# Shaping a minibinder against an AcrR family regulator

The target was an AcrR family transcriptional regulator from Actinomycetes. The site lay mainly along one of its helices and the loop that follows, a surface mixing small hydrophobic side chains with charged ones.

Target sequence: MSTKRQERRNEIARAAVAPLSEQGYRNVRLSDIGESLGMTGAHLLYYFESKSDLFMSALRMVEQDLRASAYDAFETLPTARERWDWLLAAGAPMGLHDSGLLMWLQAWSEAVHDKAVHDLISELERDWQGLLREVLAYGVARGELDAETDVGGFVEGFSALLDGLTIRVVVGYRPVDKAQAIAISERYAASQLHWRTAAPDAAAPDAAAPDAAAEPQTDETNGDDA

Starting minibinder, 80 residues: SKEEKLRKLMEELVEALEKYREEVGDPKKTLSEAQLEKLKELVKESPAKALKYAADPAMNKGETEILVKATEEYSAIMRE

No affinities were measured, and every structure and binding outcome here is a prediction. Each candidate was made from, and compared with, the best design so far, called the template.

## The end of helix 4 and the target loop

Consider first glycine 62 to glutamate with methionine 78 to lysine, a pair that hurt predicted binding. In the binder's helix 4, Met78 had rested against target Ala147 and Glu148, while Gly62 had no steady partner. The candidate could not be placed reliably on the target, so no contact explained the loss.

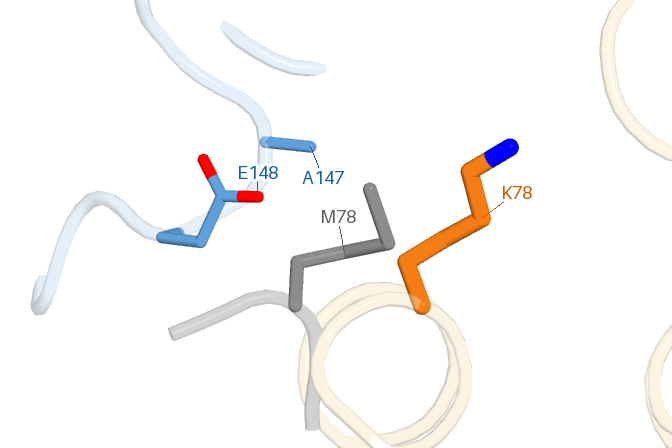
Methionine 78 to lysine beside target Ala147 and Glu148, with the old side chain gray, the new one orange and target residues blue. Only one of the repeated predictions is pictured each time, with dashes for its possible hydrogen bonds; the text counts only contacts that most of the models share.

When arginine 79 to methionine was introduced, the computed verdict was little change. Arg79 had hydrogen-bonded to the backbone of target Glu148 and Thr149 and leaned on Glu148 and Asp150, whereas methionine only touched Glu148. The binder shifted, losing the Val68 contacts and the salt bridge from its Glu72 to target Arg133. New contacts, including a bridge from its Asp56 to target Arg83, may have compensated. The template stayed.

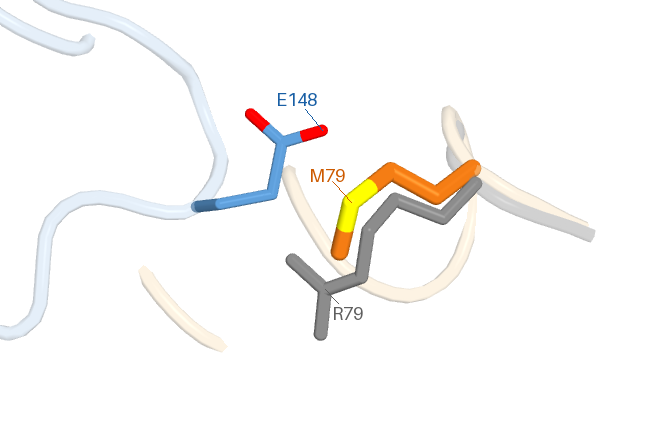
Arginine 79 to methionine near target Glu148, with the old binder laid onto the new pose.

Following methionine 78 to arginine and arginine 79 to phenylalanine, predicted binding was reduced. No dependable pose emerged. A phenyl ring cannot donate the hydrogen bonds that Arg79 had given the target loop, although either mutation could have been responsible.

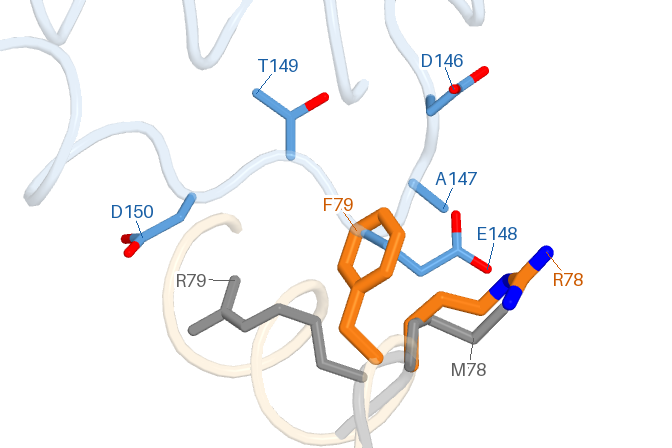
Methionine 78 to arginine and arginine 79 to phenylalanine, laid onto the earlier pose beside target Asp146 through Asp150.

Here arginine 79 to alanine lowered expected binding. This candidate also lacked a reliable placement, but a methyl group presumably could not replace arginine's reach to target Glu148, Thr149 and Asp150.

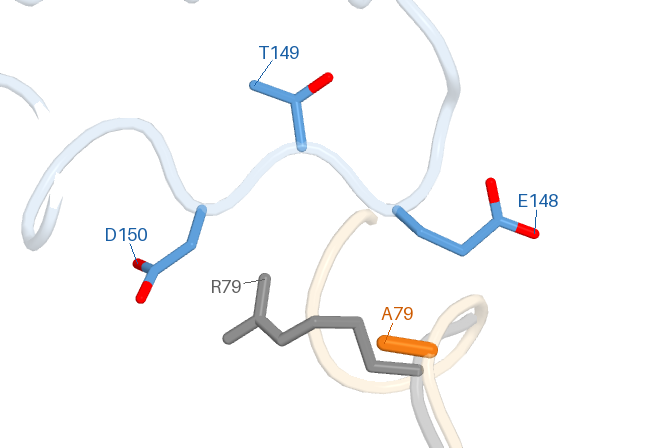
Arginine 79 to alanine, laid onto the earlier pose beside target Glu148, Thr149 and Asp150.

## Both ends of helix 4, and neighboring helix 3

In predicted binding, the candidate with threonine 64 to arginine and methionine 78 to asparagine was greatly improved, and it became the template. Thr64 had simply lain against target Glu134. In a shifted pose, Arg64 kept that contact, formed a salt bridge with the glutamate and reached target Tyr71. Asn78 touched target Ala147 and Glu148, as methionine had. The new charge pair was a plausible source of the gain, but a small polar residue may also have suited the loop, and neither mutation was tested alone.

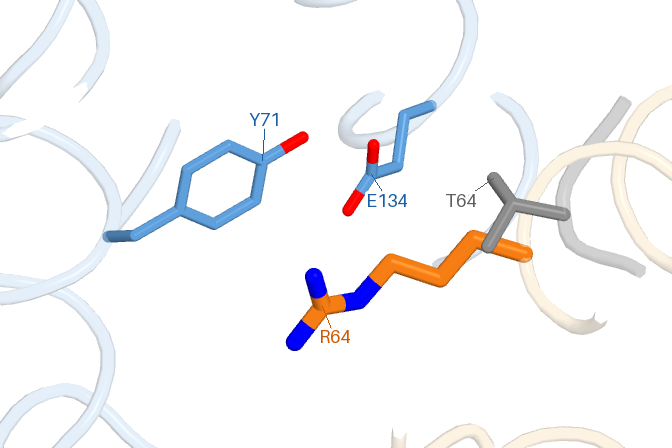
Threonine 64 to arginine with target Tyr71 and Glu134.

With arginine 79 to asparagine engineered in, the binder was modelled as a far looser partner. In the new template, Arg79 also formed a salt bridge with target Asp150. The shorter, neutral asparagine held on to Glu148 and its backbone but lost Thr149 and Asp150, suggesting that length and charge mattered in this pose. Arg79 was retained.

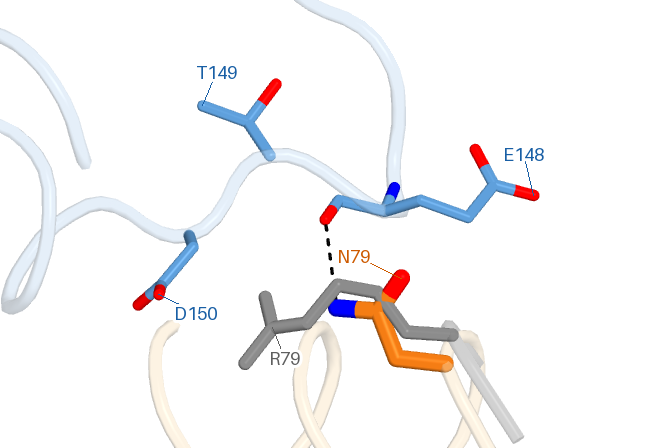
Arginine 79 to asparagine with target Glu148, Thr149 and Asp150.

Consider next proline 57 to valine, which helped predicted binding and was carried forward. In helix 3, Pro57 had by now lost its initial contact with target Tyr138, and valine had no steady partner either. The pose shifted, bringing binder Ala55 against target Tyr138 and binder Thr71 against target Ala141, though it also put binder Lys52 near the like charge of target Arg142. The benefit was probably indirect, perhaps because removing proline's backbone constraint let the helix settle differently.

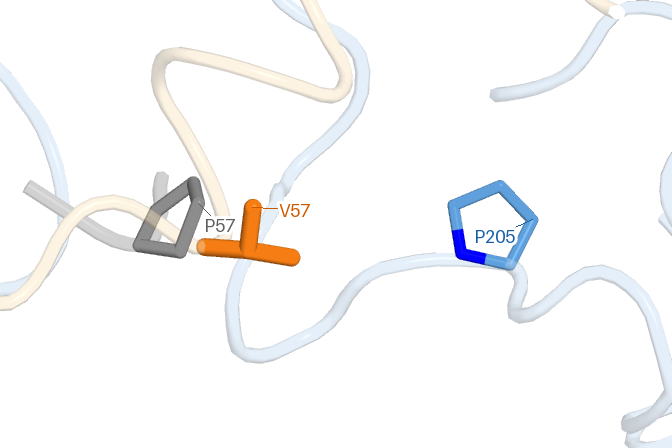
Proline 57 to valine with target Pro205.

## Helix 4 along the target helix

When arginine 64 to lysine and tyrosine 74 to valine were introduced, the computed verdict was impairment. Lysine kept the positive charge but only grazed target Glu134, without a salt bridge. Valine lost the contact that the larger tyrosine had made with target Ala147. Either loss could have mattered, and the template stood.

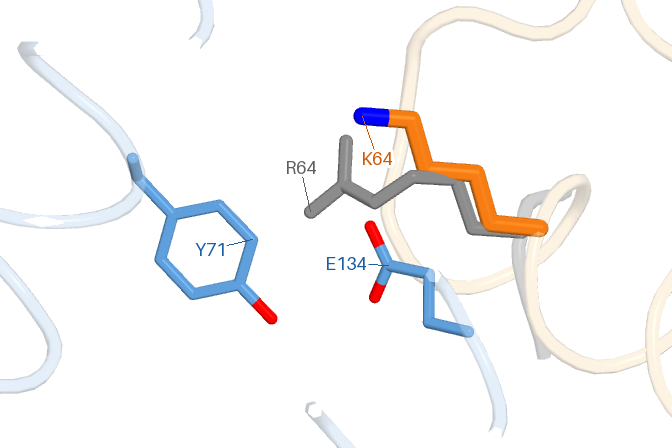
Arginine 64 to lysine with target Tyr71 and Glu134.

Following arginine 64 to leucine and valine 68 to glutamate, modelled binding was reduced. Leucine made no lasting contact with the target. Val68 had sat against target Glu134 and Ala137; glutamate kept these neighbors and added Arg133, but brought its negative charge close to Glu134. Together the mutations appeared to exchange attraction for repulsion at the same target residue.

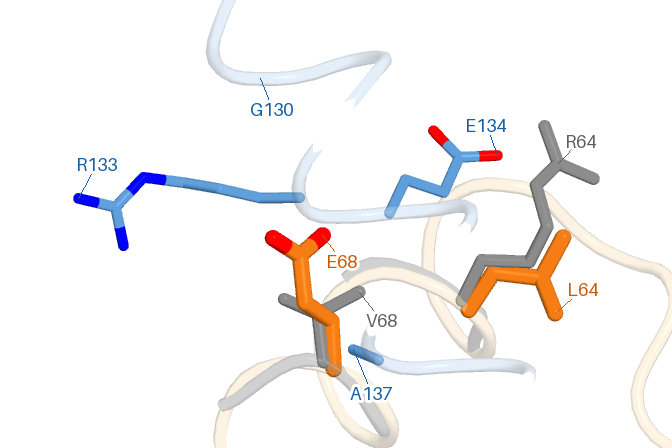
Arginine 64 to leucine and valine 68 to glutamate near target Arg133, Glu134 and Ala137, with the old binder laid onto the new pose.

Here valine 68 to aspartate with threonine 71 to leucine lowered predicted binding sharply. Binder Thr71 had nestled among target Ala137, Val140 and Ala141. With no trustworthy pose, the explanation remained a guess: aspartate may have repelled target Glu134, and leucine may have crowded the closely spaced helices.

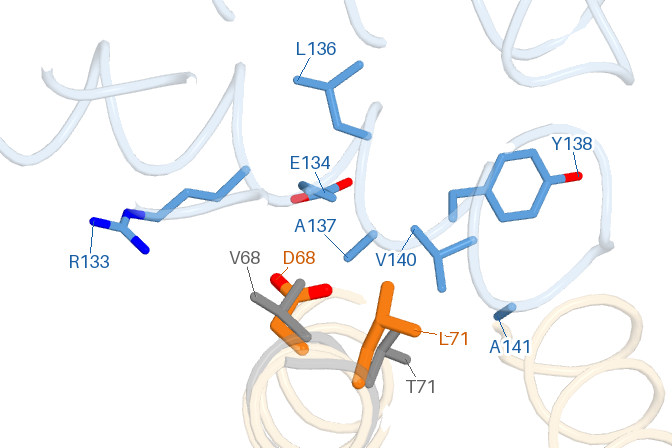
Valine 68 to aspartate and threonine 71 to leucine, laid onto the earlier pose near target Glu134, Ala137, Val140 and Ala141.

In expected binding, the glutamate 72 to arginine candidate was severely impaired. Glu72 had formed a salt bridge with target Arg133 and touched target Val151. The mutant could not be positioned with confidence, plausibly because it set one positive side chain opposite another.

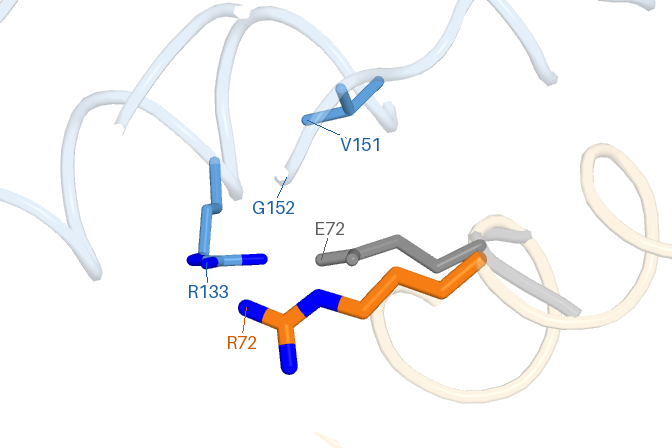
Glutamate 72 to arginine, laid onto the earlier pose near target Arg133, Val151 and Gly152.

## The backbone of the target loop

With arginine 79 to tyrosine built in, the binder was predicted to be a much looser partner. Tyrosine lay against target Glu148 but reproduced neither the backbone hydrogen bonds nor the salt bridge to Asp150. Binder Glu72 also slipped away from target Val151. Bulk, it seemed, was no substitute for arginine's charged, hydrogen-bonding tip.

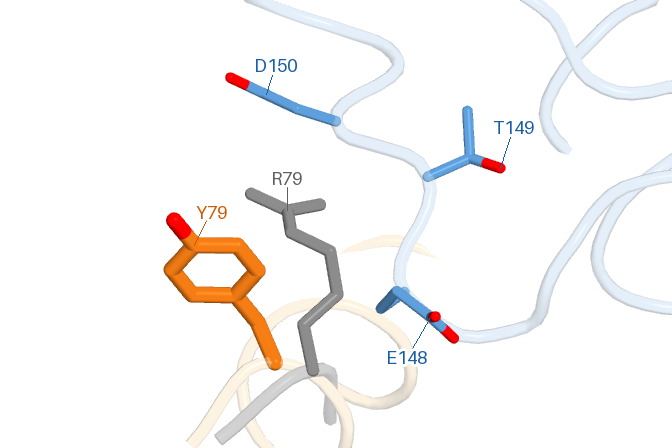
Arginine 79 to tyrosine with target Glu148, Thr149 and Asp150.

Now take valine 68 to tyrosine with serine 75 to tyrosine, which badly hurt computed binding. Ser75 had hydrogen-bonded to the backbone of target Ala147 and Thr149, which requires a close approach. No reliable complex was obtained, but large rings probably fitted poorly where compact side chains had met the target.

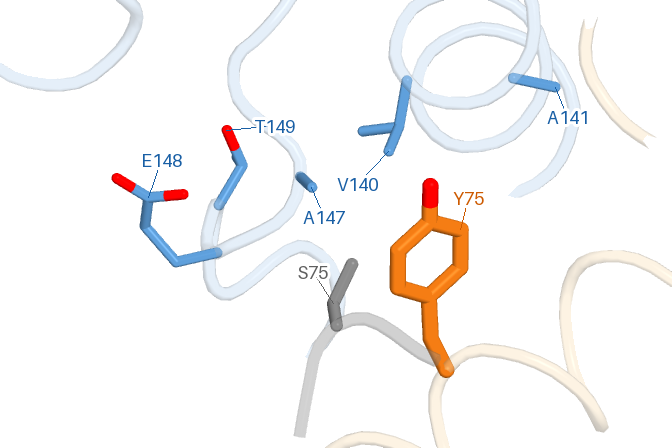
Serine 75 to tyrosine with target Val140, Ala141 and Ala147 through Thr149.

When arginine 79 to asparagine was introduced again, now on the template carrying Val57, the predicted verdict was strong impairment. As before, asparagine held only target Glu148 and gave up Thr149 and Asp150. Binder Glu72 also lost touch with target Val151. The change in helix 3 had apparently not eased the dependence on arginine.

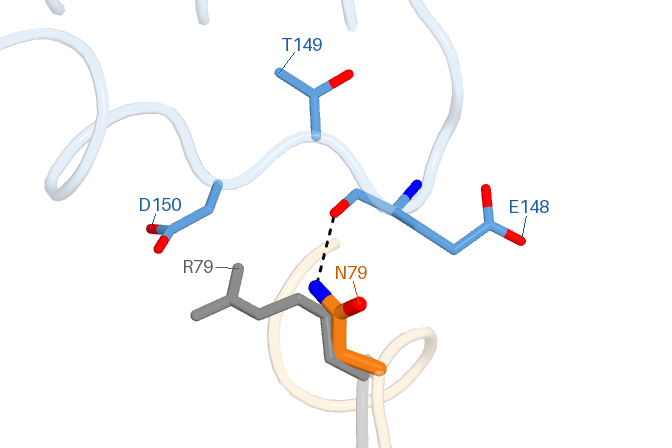
Arginine 79 to asparagine beside target Glu148, Thr149 and Asp150.

## The helical face and its surroundings

Following arginine 64 to threonine and threonine 71 to alanine, expected binding was reduced. The restored Thr64 touched target Glu134 without a salt bridge, and binder Ala71 reached target Ala137 but no longer Val140 or Ala141. In the shifted pose, binder Arg79 also lost its hydrogen bond to the target's Glu148 backbone. The cost could not be assigned to either mutation alone.

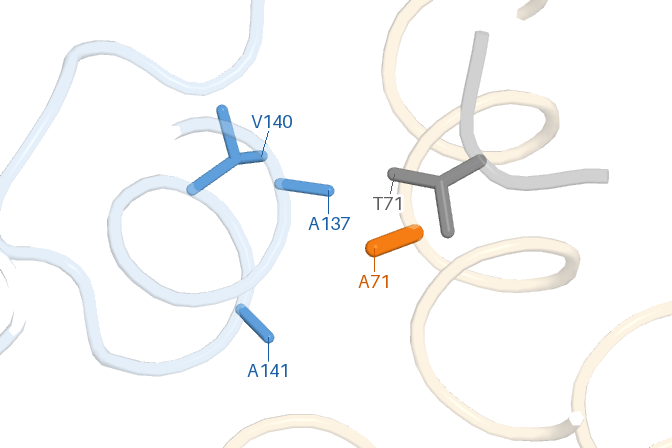
Threonine 71 to alanine with target Ala137, Val140 and Ala141.

Here alanine 55 to glycine lowered modelled binding. Ala55, in helix 3, had rested on target Tyr138, which glycine merely brushed, and binder Thr71 drew away from target Ala141. The missing methyl group probably cost some packing, and glycine's flexibility may also have loosened the helix.

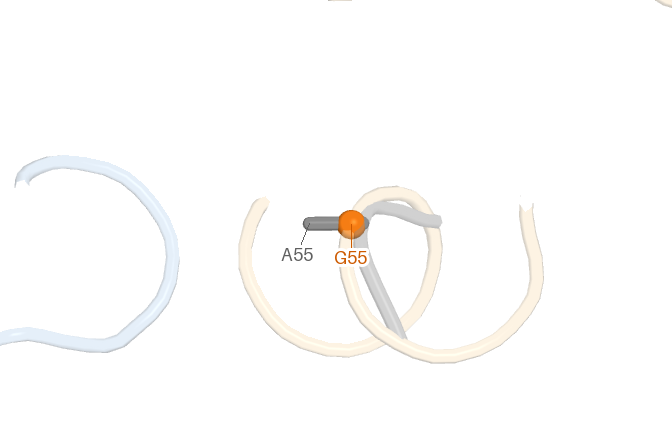
Alanine 55 to glycine, with the old binder laid onto the new pose.

In predicted binding, the lysine 29 to arginine candidate was essentially unchanged. Lys29 lay in a binder loop with no stable hold on the target, and arginine only skimmed target Thr218 and Asp219. A conservative exchange outside the main interface seemed to offer little, and it was not kept.

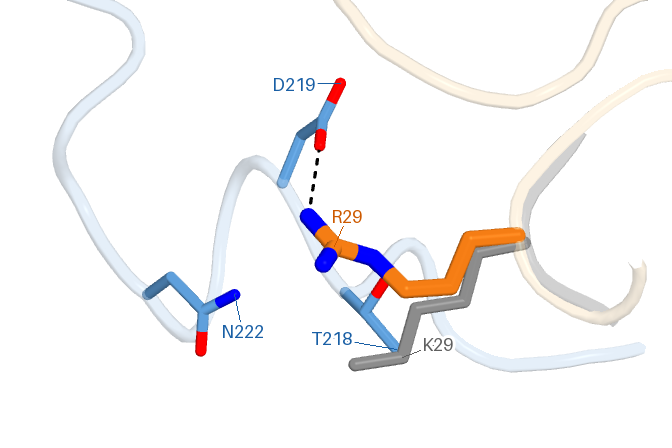
Lysine 29 to arginine near target Thr218, Asp219 and Asn222, with the old binder laid onto the new pose.

## The whole interface

The best design carried proline 57 to valine, threonine 64 to arginine and methionine 78 to asparagine. It was predicted to bind far better than the starting design, with a confidently modelled interface.

Final sequence: SKEEKLRKLMEELVEALEKYREEVGDPKKTLSEAQLEKLKELVKESPAKALKYAADVAMNKGEREILVKATEEYSAINRE

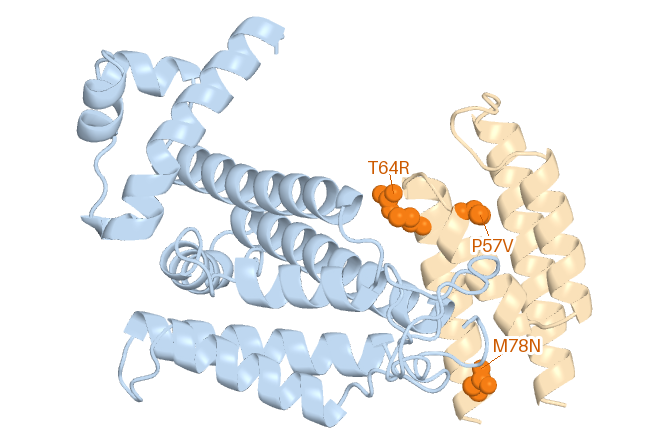
The final complex, with the target pale blue, the binder pale orange and the side chains that differ from the start as orange spheres.

The predictions favored a binder whose helix 4 matched the target's charges: Arg64 against target Glu134, Glu72 against target Arg133, and Arg79 against target Asp150 and the adjoining loop backbone. Methionine was tolerated at position 79 in the starting design, with a rearranged pose, but every other replacement there did worse.

Between those charges, the models favored compact side chains. Binder Val68 and Thr71 met the target helix around Ala137, Ser75 bonded to the target's loop backbone, and Ala55 covered target Tyr138. Binder Tyr74 and Asn78 bordered target Ala147, while Val57 seemed to help without a contact of its own. The evidence for positions 64, 68, 71, 74, 75 and 78 came only from paired mutations and was therefore less certain.

The predictions argued against reversing the charge at binder position 72, giving up arginine's reach and hydrogen bonds at 79, or removing the methyl group at 55. More tentatively, they disfavored an acid at 68 and bulky side chains at 68, 71 and 75, where the two proteins lay close together.